Side-chain swaps in an antibody Fv against a Trm112p-like protein

This site on the Trm112p-like protein from Pentapetalae posed a problem of mixed chemistry. Nonpolar side chains on its helices and loops lay close to acidic and basic ones, so a binder had to cover oily surface without burying charges unpaired. All structures and effects on binding here were computed, and are presumably reasonable guesses rather than measurements.

Target: MRLITHNMLSCNIKGVTNGFPLKIEAEKVIEKEVDFNPEFLRHMFAKIEWKALVEAARSLGYAELPEDSSDATAIESSVDDESLLKKLHHALLELHLEEGALVCPETGRKFPVNKGIPNMLLHEDEV

Starting Fv: VH: EVQLLESGGGLVQPGGSLRLSCAASGFTFSDYAMSWVRQAPGKGLEWVSAISDSGALIYYADSVKGRFTISRDNSKNTLYLQMNSLRAEDTAVYYCVKEKSPGTGSSDEDQESWGRGTTVTVSS VL: QSVLTQPPSVSEAPGQRVTIACSGSSSNMGKADVSWYQQLPGKAPTLLIYYNNKRPSGVSDRFSGSKSGTSASLAISGLQSEDEADYYCAAQRSYFGPMVFGGGTKVTVL

Structure prediction before any mutation:
């Protein structure tokens, strides 16, 4: 599971109001090289929940993202910030949670991740 | 070259079922989100459903929720749309769409691509 | 029903410029990326514009897009007979998934 996917996932259990972001319990993380696309990254930046991405990246062992979204806002306006775009690229697209769990921050319900695929299925009493 | 070949369309009665397939080639299928878009005769475009590269994220238009199921088989480079409880308003050409992928680096391979469509007719 | 509003048709003489308006709401368009599609008669749609104003490789620079707030526009300069088609705007708030379309605009070259 890449962090671009994690940034869109929430706990949808009936009655949960604060099911985002999902906490990560990482057992196995791998890296896969992806070609750099600065045009995509500039447009994606406006759509990212930044704080969730920073916390998730740290859970996968990557701590080089700026903590404040105001520092990352410069990415949209500057060609000279390609070093920041490369950090975003690495965190968002190249880190893979291969084995572990995603955990609802409100309920503690665990959603397993196996072979990079999160199982987000809810039980009948959770819908 | 990117190719998207839809199949499985046809004539069906209301309440019937069809399964659409989209065979993909010319790109790494597992790197791309996919969608279905339909167009009723003489009408505009309507987004139907989308599925992420891994299948972890799935979205449906309200008009098809509970009746249609999108799926993919990355080992066969194939996108599916299972259509159940079909209605006359589901009559359309259904297009398979390769969405723009994050981070492939090639502008030509990164581009959104559409199949030629397959026709579904729901009629008594 | 279309969620985005487009004029049903526009027409102009060859060599002239046409513009096609596309309007939505703050919820479906304000923070969205706009794309434009050309559909020639009997053909599948093809992408003309993405990210509000970017052209894919192979699309003529006669096509240009813009977006301001909840409004977007496609301009076709140097109008040619080959430009007779239906044109659709679309808005997408995420990098994939739910997309809303305009009702389409038929362009006629006089």

HC and LC mark the binder's heavy and light chains, each numbered sequentially. Every variant was built on the best design so far, the template, and compared with it.

The first variant was HC D31S+P102Y+G103N with LC D33E. It hurt predicted binding badly. In CDR-H3, P102 had rested against target I4, F40 and L93, while LC D33 in CDR-L1 had hydrogen-bonded to target H43 and paired with K47. Larger side chains may have fitted neither place, but no reliable pose emerged to show it.

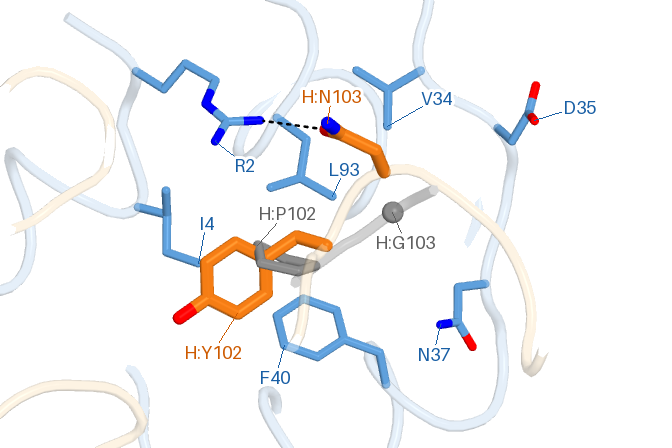
HC P102Y+G103N near target I4, F40 and L93, with old side chains gray, new ones orange and target residues blue. These views use one predicted model apiece and draw its polar contacts as dashes; only those that persist from model to model count as bonds in the text.

It seemed that HC L57R with LC K54R+S94R left predicted affinity far lower. The complex could not be placed with confidence. In CDR-H2, L57 had covered target T5, M8 and L9, a largely nonpolar patch that probably suited arginine poorly. LC K54 had lain against target E39, and LC S94 had shared a backbone hydrogen bond with target K47.

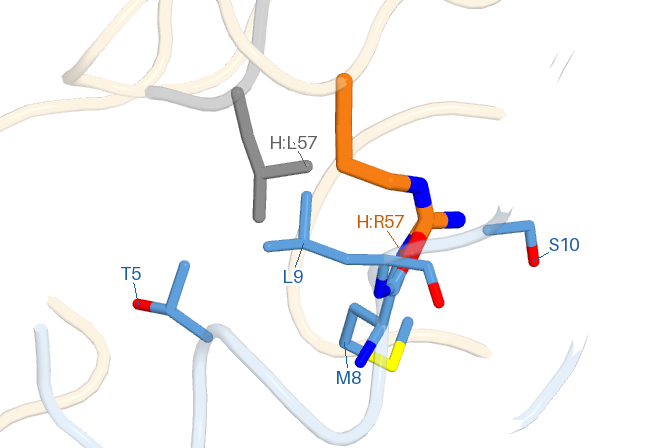
HC L57R beside target T5, M8 and L9.

For LC D33E+Y50G+Y95N, computed binding worsened greatly, and the pose was uncertain. LC Y95 in CDR-L3 had touched target I4, M8, F40 and M44, a hydrophobic cluster that a small amide would cover poorly. Glycine also removed the framework tyrosine's means of hydrogen-bonding to target E39.

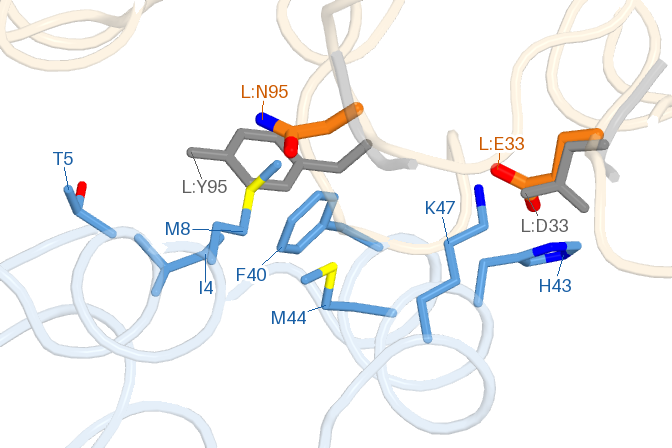
LC Y95N+D33E laid onto the template's pose, near target I4, F40, H43 and K47.

HC D31R+L57F+Y59W with LC D33E rendered the binder far less potent in prediction. HC L57 and Y59 had both leaned on target M8, so enlarging them together may have crowded it. Without a trustworthy pose, no single swap could be blamed.

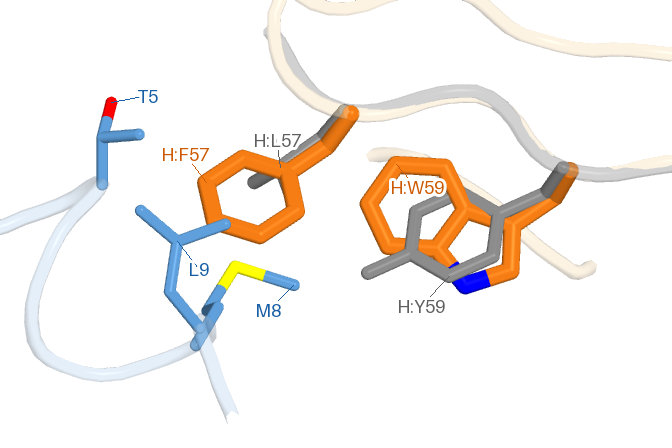
HC L57F+Y59W laid onto the template's pose, near target T5, M8 and L9.

Next came HC A56V with LC Y51F+R93K. It helped predicted binding and became the template. Valine kept alanine's contact with target P118 and also reached L9, plausibly burying more nonpolar surface. In CDR-L2, F51 met target E39, F40 and H43 as tyrosine had, while LC K93, like the arginine, only grazed target K47. Target E39 gained a salt bridge to LC K54 and lost its packing against LC Y50.

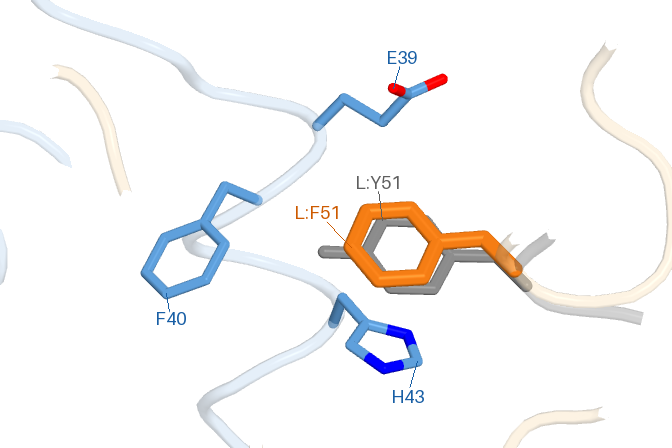
LC Y51F beside target E39, F40 and H43.

HC L57Y with LC S94W appeared to leave modelled affinity much lower. No dependable pose was found. Tyrosine may have been too bulky for leucine's place on target T5, M8 and L9, though the serine bonded to target K47 had been replaced as well.

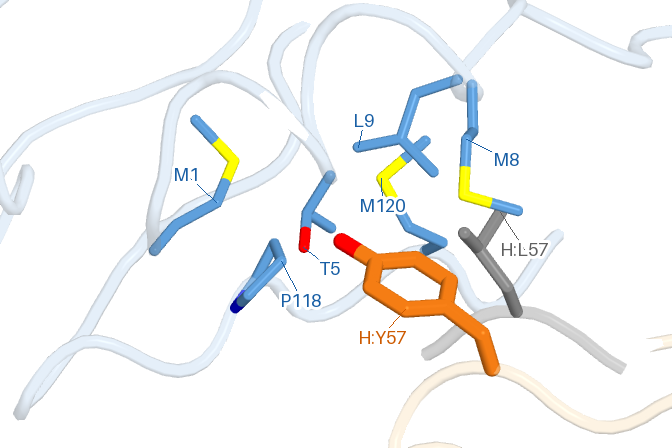
HC L57Y among target T5, M8, L9 and P118.

With HC G103N and LC S94W, predicted binding improved, and both swaps were carried forward. Where glycine had brushed target V34, asparagine hydrogen-bonded to target R2. Tryptophan spread over target I4, M8, M44, K47 and I48, while LC K93 took over the backbone bond to K47 and LC Y95 came off M8. The broad indole seemed suited to this hydrophobic surface, making HC L57Y the likelier cause of the previous loss.

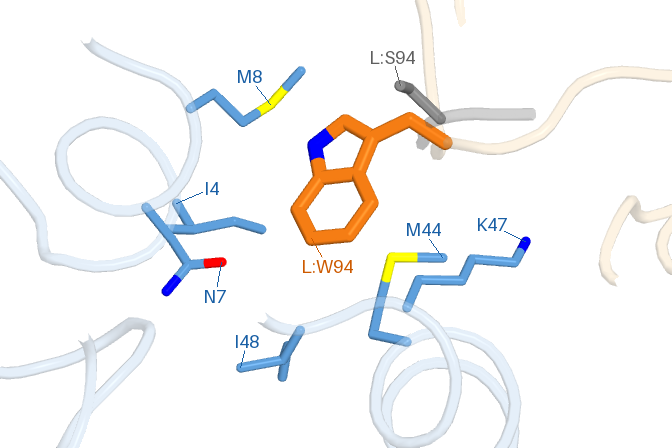
LC S94W among target I4, M8, M44, K47 and I48.

HC Y59W with LC D33G made for a less potent binder, as computed. LC D33 had held target H43 through packing and a hydrogen bond, and K47 through a salt bridge, whereas glycine scarcely reached either. HC W59, despite its size, only skimmed target M8, and the bridge from LC K54 to target E39 went too. Either swap could have carried the cost.

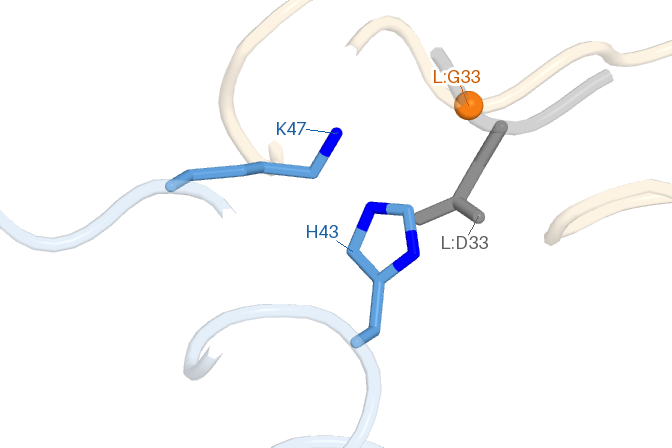
LC D33G beside target H43 and K47.

Then came LC D33N+N52A+F96W. It severely hurt modelled binding, leaving no credible pose. Asparagine lacked the charge that had paired LC D33 with target K47, and tryptophan may have overfilled LC F96's place against target M8. LC N52 had made only glancing contact with target H43.

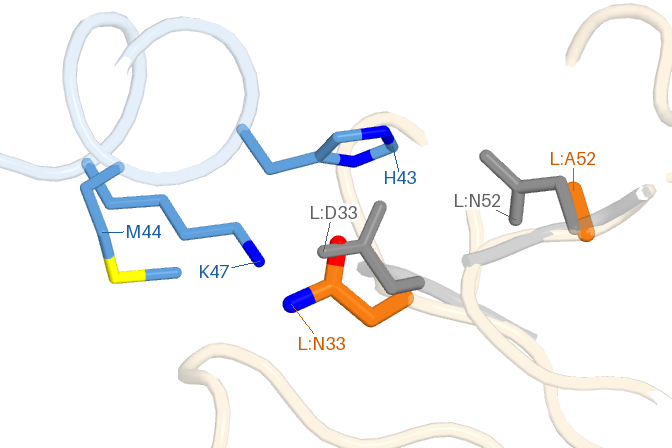
LC D33N+N52A laid onto the template's pose, near target H43, M44 and K47.

It seemed that HC V56A with LC F51Y left predicted affinity lower. Alanine kept target P118 but lost L9, and tyrosine kept target E39 and H43 but lost F40. The LC K54 salt bridge also disappeared. Since LC K93 stayed, this reversal supported the valine and phenylalanine as a pair, without separating them.

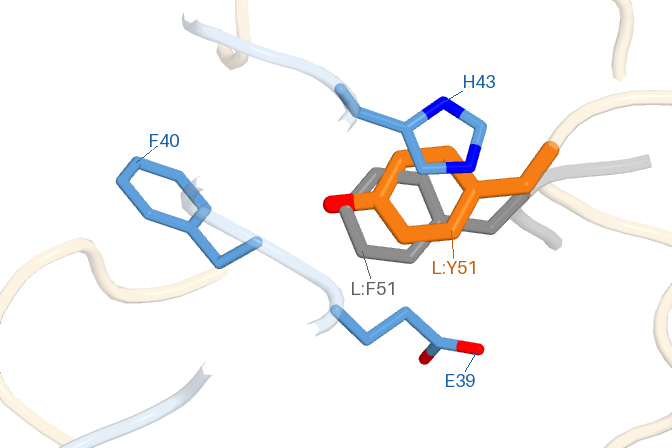
LC F51Y beside target E39, F40 and H43.

For HC V56I+L57M+G105N, computed binding worsened sharply. Isoleucine held target P118 but not L9, methionine retained leucine's partners, and position 105 in CDR-H3 still only brushed the target around N37. These small contact changes did not explain so large a fall.

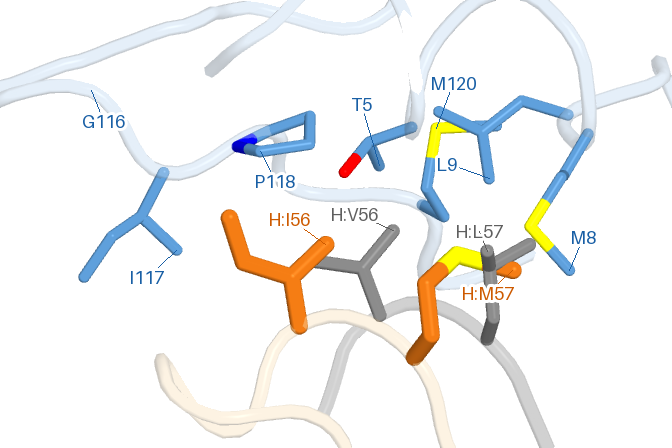
HC V56I+L57M near target T5, M8, L9 and P118.

HC Y59N+G105L with LC F51M+Y95G rendered the binder much less potent in prediction. The pose shifted. HC N59 and LC G95 made no lasting contact, and LC M51 kept only target H43. HC L57 slipped off target T5 and M8, and HC D53 lost its salt bridge to target R2. HC L105 reached target F40 and the LC gained contacts with target K47, apparently too little to replace the aromatic rings.

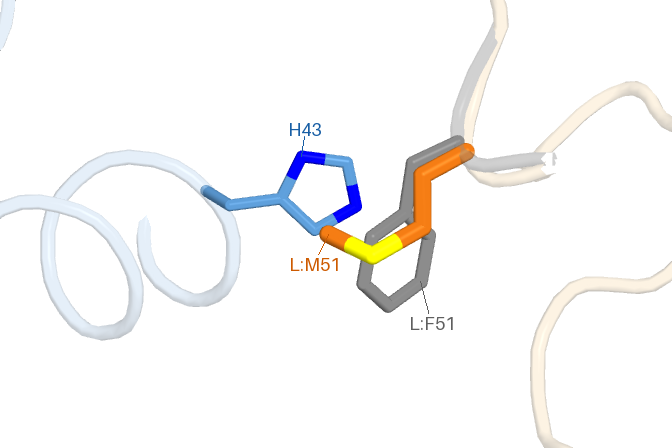
LC F51M beside target H43, with the template laid onto the new pose.

The next variant was LC F51Y+W94V. It hurt predicted binding. Tyrosine kept phenylalanine's partners, but valine retained only target M8 from tryptophan's broad footprint, and LC K93 lost its backbone bond to target K47. This suggested that LC position 94 needed size as well as hydrophobicity.

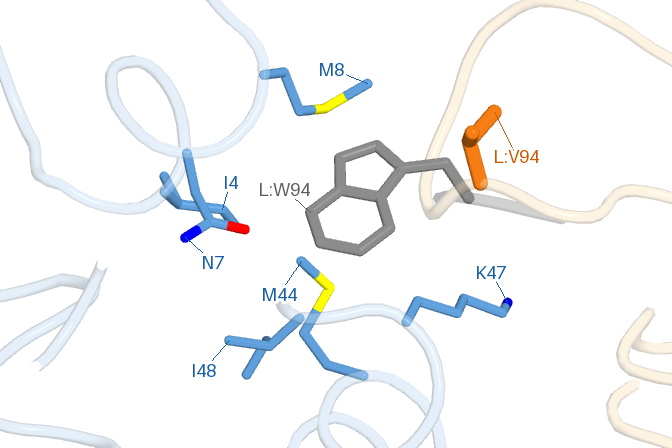
LC W94V among target I4, M8, M44, K47 and I48.

HC V56Y+G105K with LC F51Y+W94S appeared to leave computed affinity far lower. Serine took the backbone bond to target K47 back from LC K93 but gave up the indole's packing. HC Y56 missed target L9, and LC Y51 missed target F40. HC K105 settled against target D35 without a salt bridge, probably a poor return for the nonpolar contact lost.

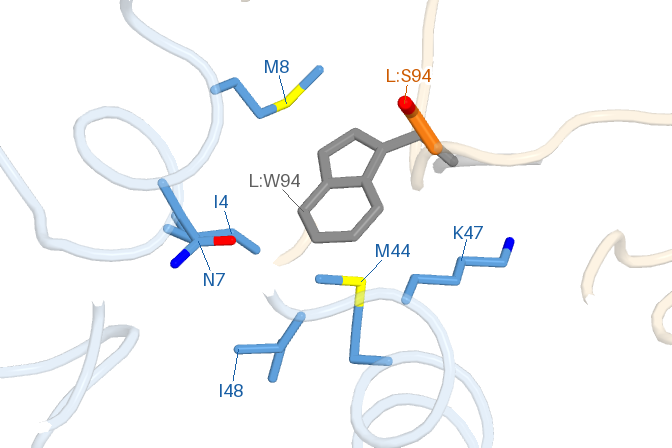
LC W94S among target I4, M8, M44, K47 and I48.

With HC S54Q+N103G+E109Y and LC M29I, predicted binding improved, and the swaps were kept. Glycine traded asparagine's bond to target R2 for a backbone-to-backbone hydrogen bond with target D35, perhaps through its greater flexibility. HC Q54 newly grazed target I117, while HC Y109 and LC I29 made no stable contact. LC K93 packed against target K47, but HC D53 lost its bridge to target R2 and LC W94 left target I4. No swap could be credited alone.

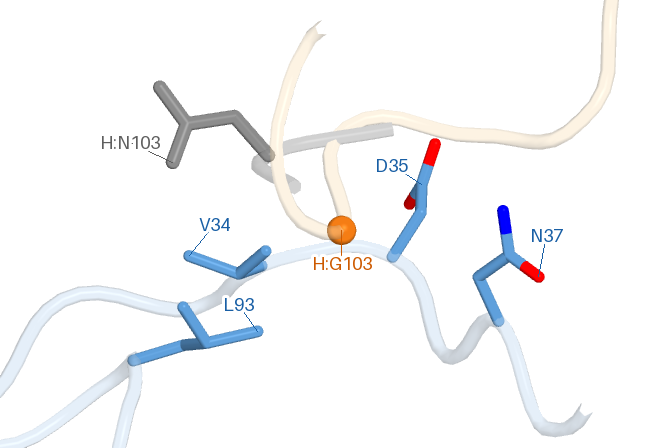
HC N103G near target V34, D35, N37 and L93, with the template laid onto the new pose.

That variant was the best overall, and was predicted to bind far better than the start. It carried HC S54Q+A56V+E109Y and LC M29I+Y51F+R93K+S94W, with a confidently modelled interface.

Final Fv: VH: EVQLLESGGGLVQPGGSLRLSCAASGFTFSDYAMSWVRQAPGKGLEWVSAISDQGVLIYYADSVKGRFTISRDNSKNTLYLQMNSLRAEDTAVYYCVKEKSPGTGSSDYDQESWGRGTTVTVSS VL: QSVLTQPPSVSEAPGQRVTIACSGSSSNIGKADVSWYQQLPGKAPTLLIYFNNKRPSGVSDRFSGSKSGTSASLAISGLQSEDEADYYCAAQKWYFGPMVFGGGTKVTVL

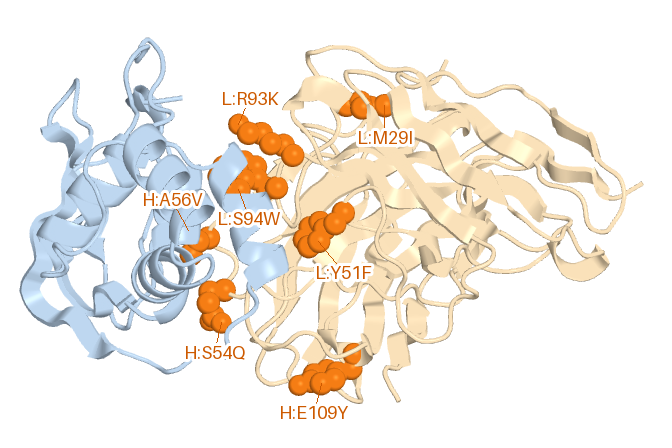
The final complex, with the target pale blue, the binder pale orange and side chains that differ from the start as orange spheres.

The predictions favored aromatic cover for the target's hydrophobic helical surface: LC W94 over M8, M44 and I48, LC Y95 over I4 and F40, LC F96 on M8, and LC F51 against E39, F40 and H43. Around target T5, L9 and P118 they preferred modest aliphatic side chains, HC V56 and L57. Complementary charges completed the interface, with LC D33 pairing with target K47 and LC K54 with target E39. In CDR-H3, P102 rested on target F40 and G103 offered its backbone to target D35, while bonds to target R2 appeared dispensable.

The predictions disfavored variants that replaced HC L57, HC Y59 or LC D33, went larger than valine at HC 56, or stripped the rings from LC 94 or 95. Those swaps always came with others, so each caution remained an inference.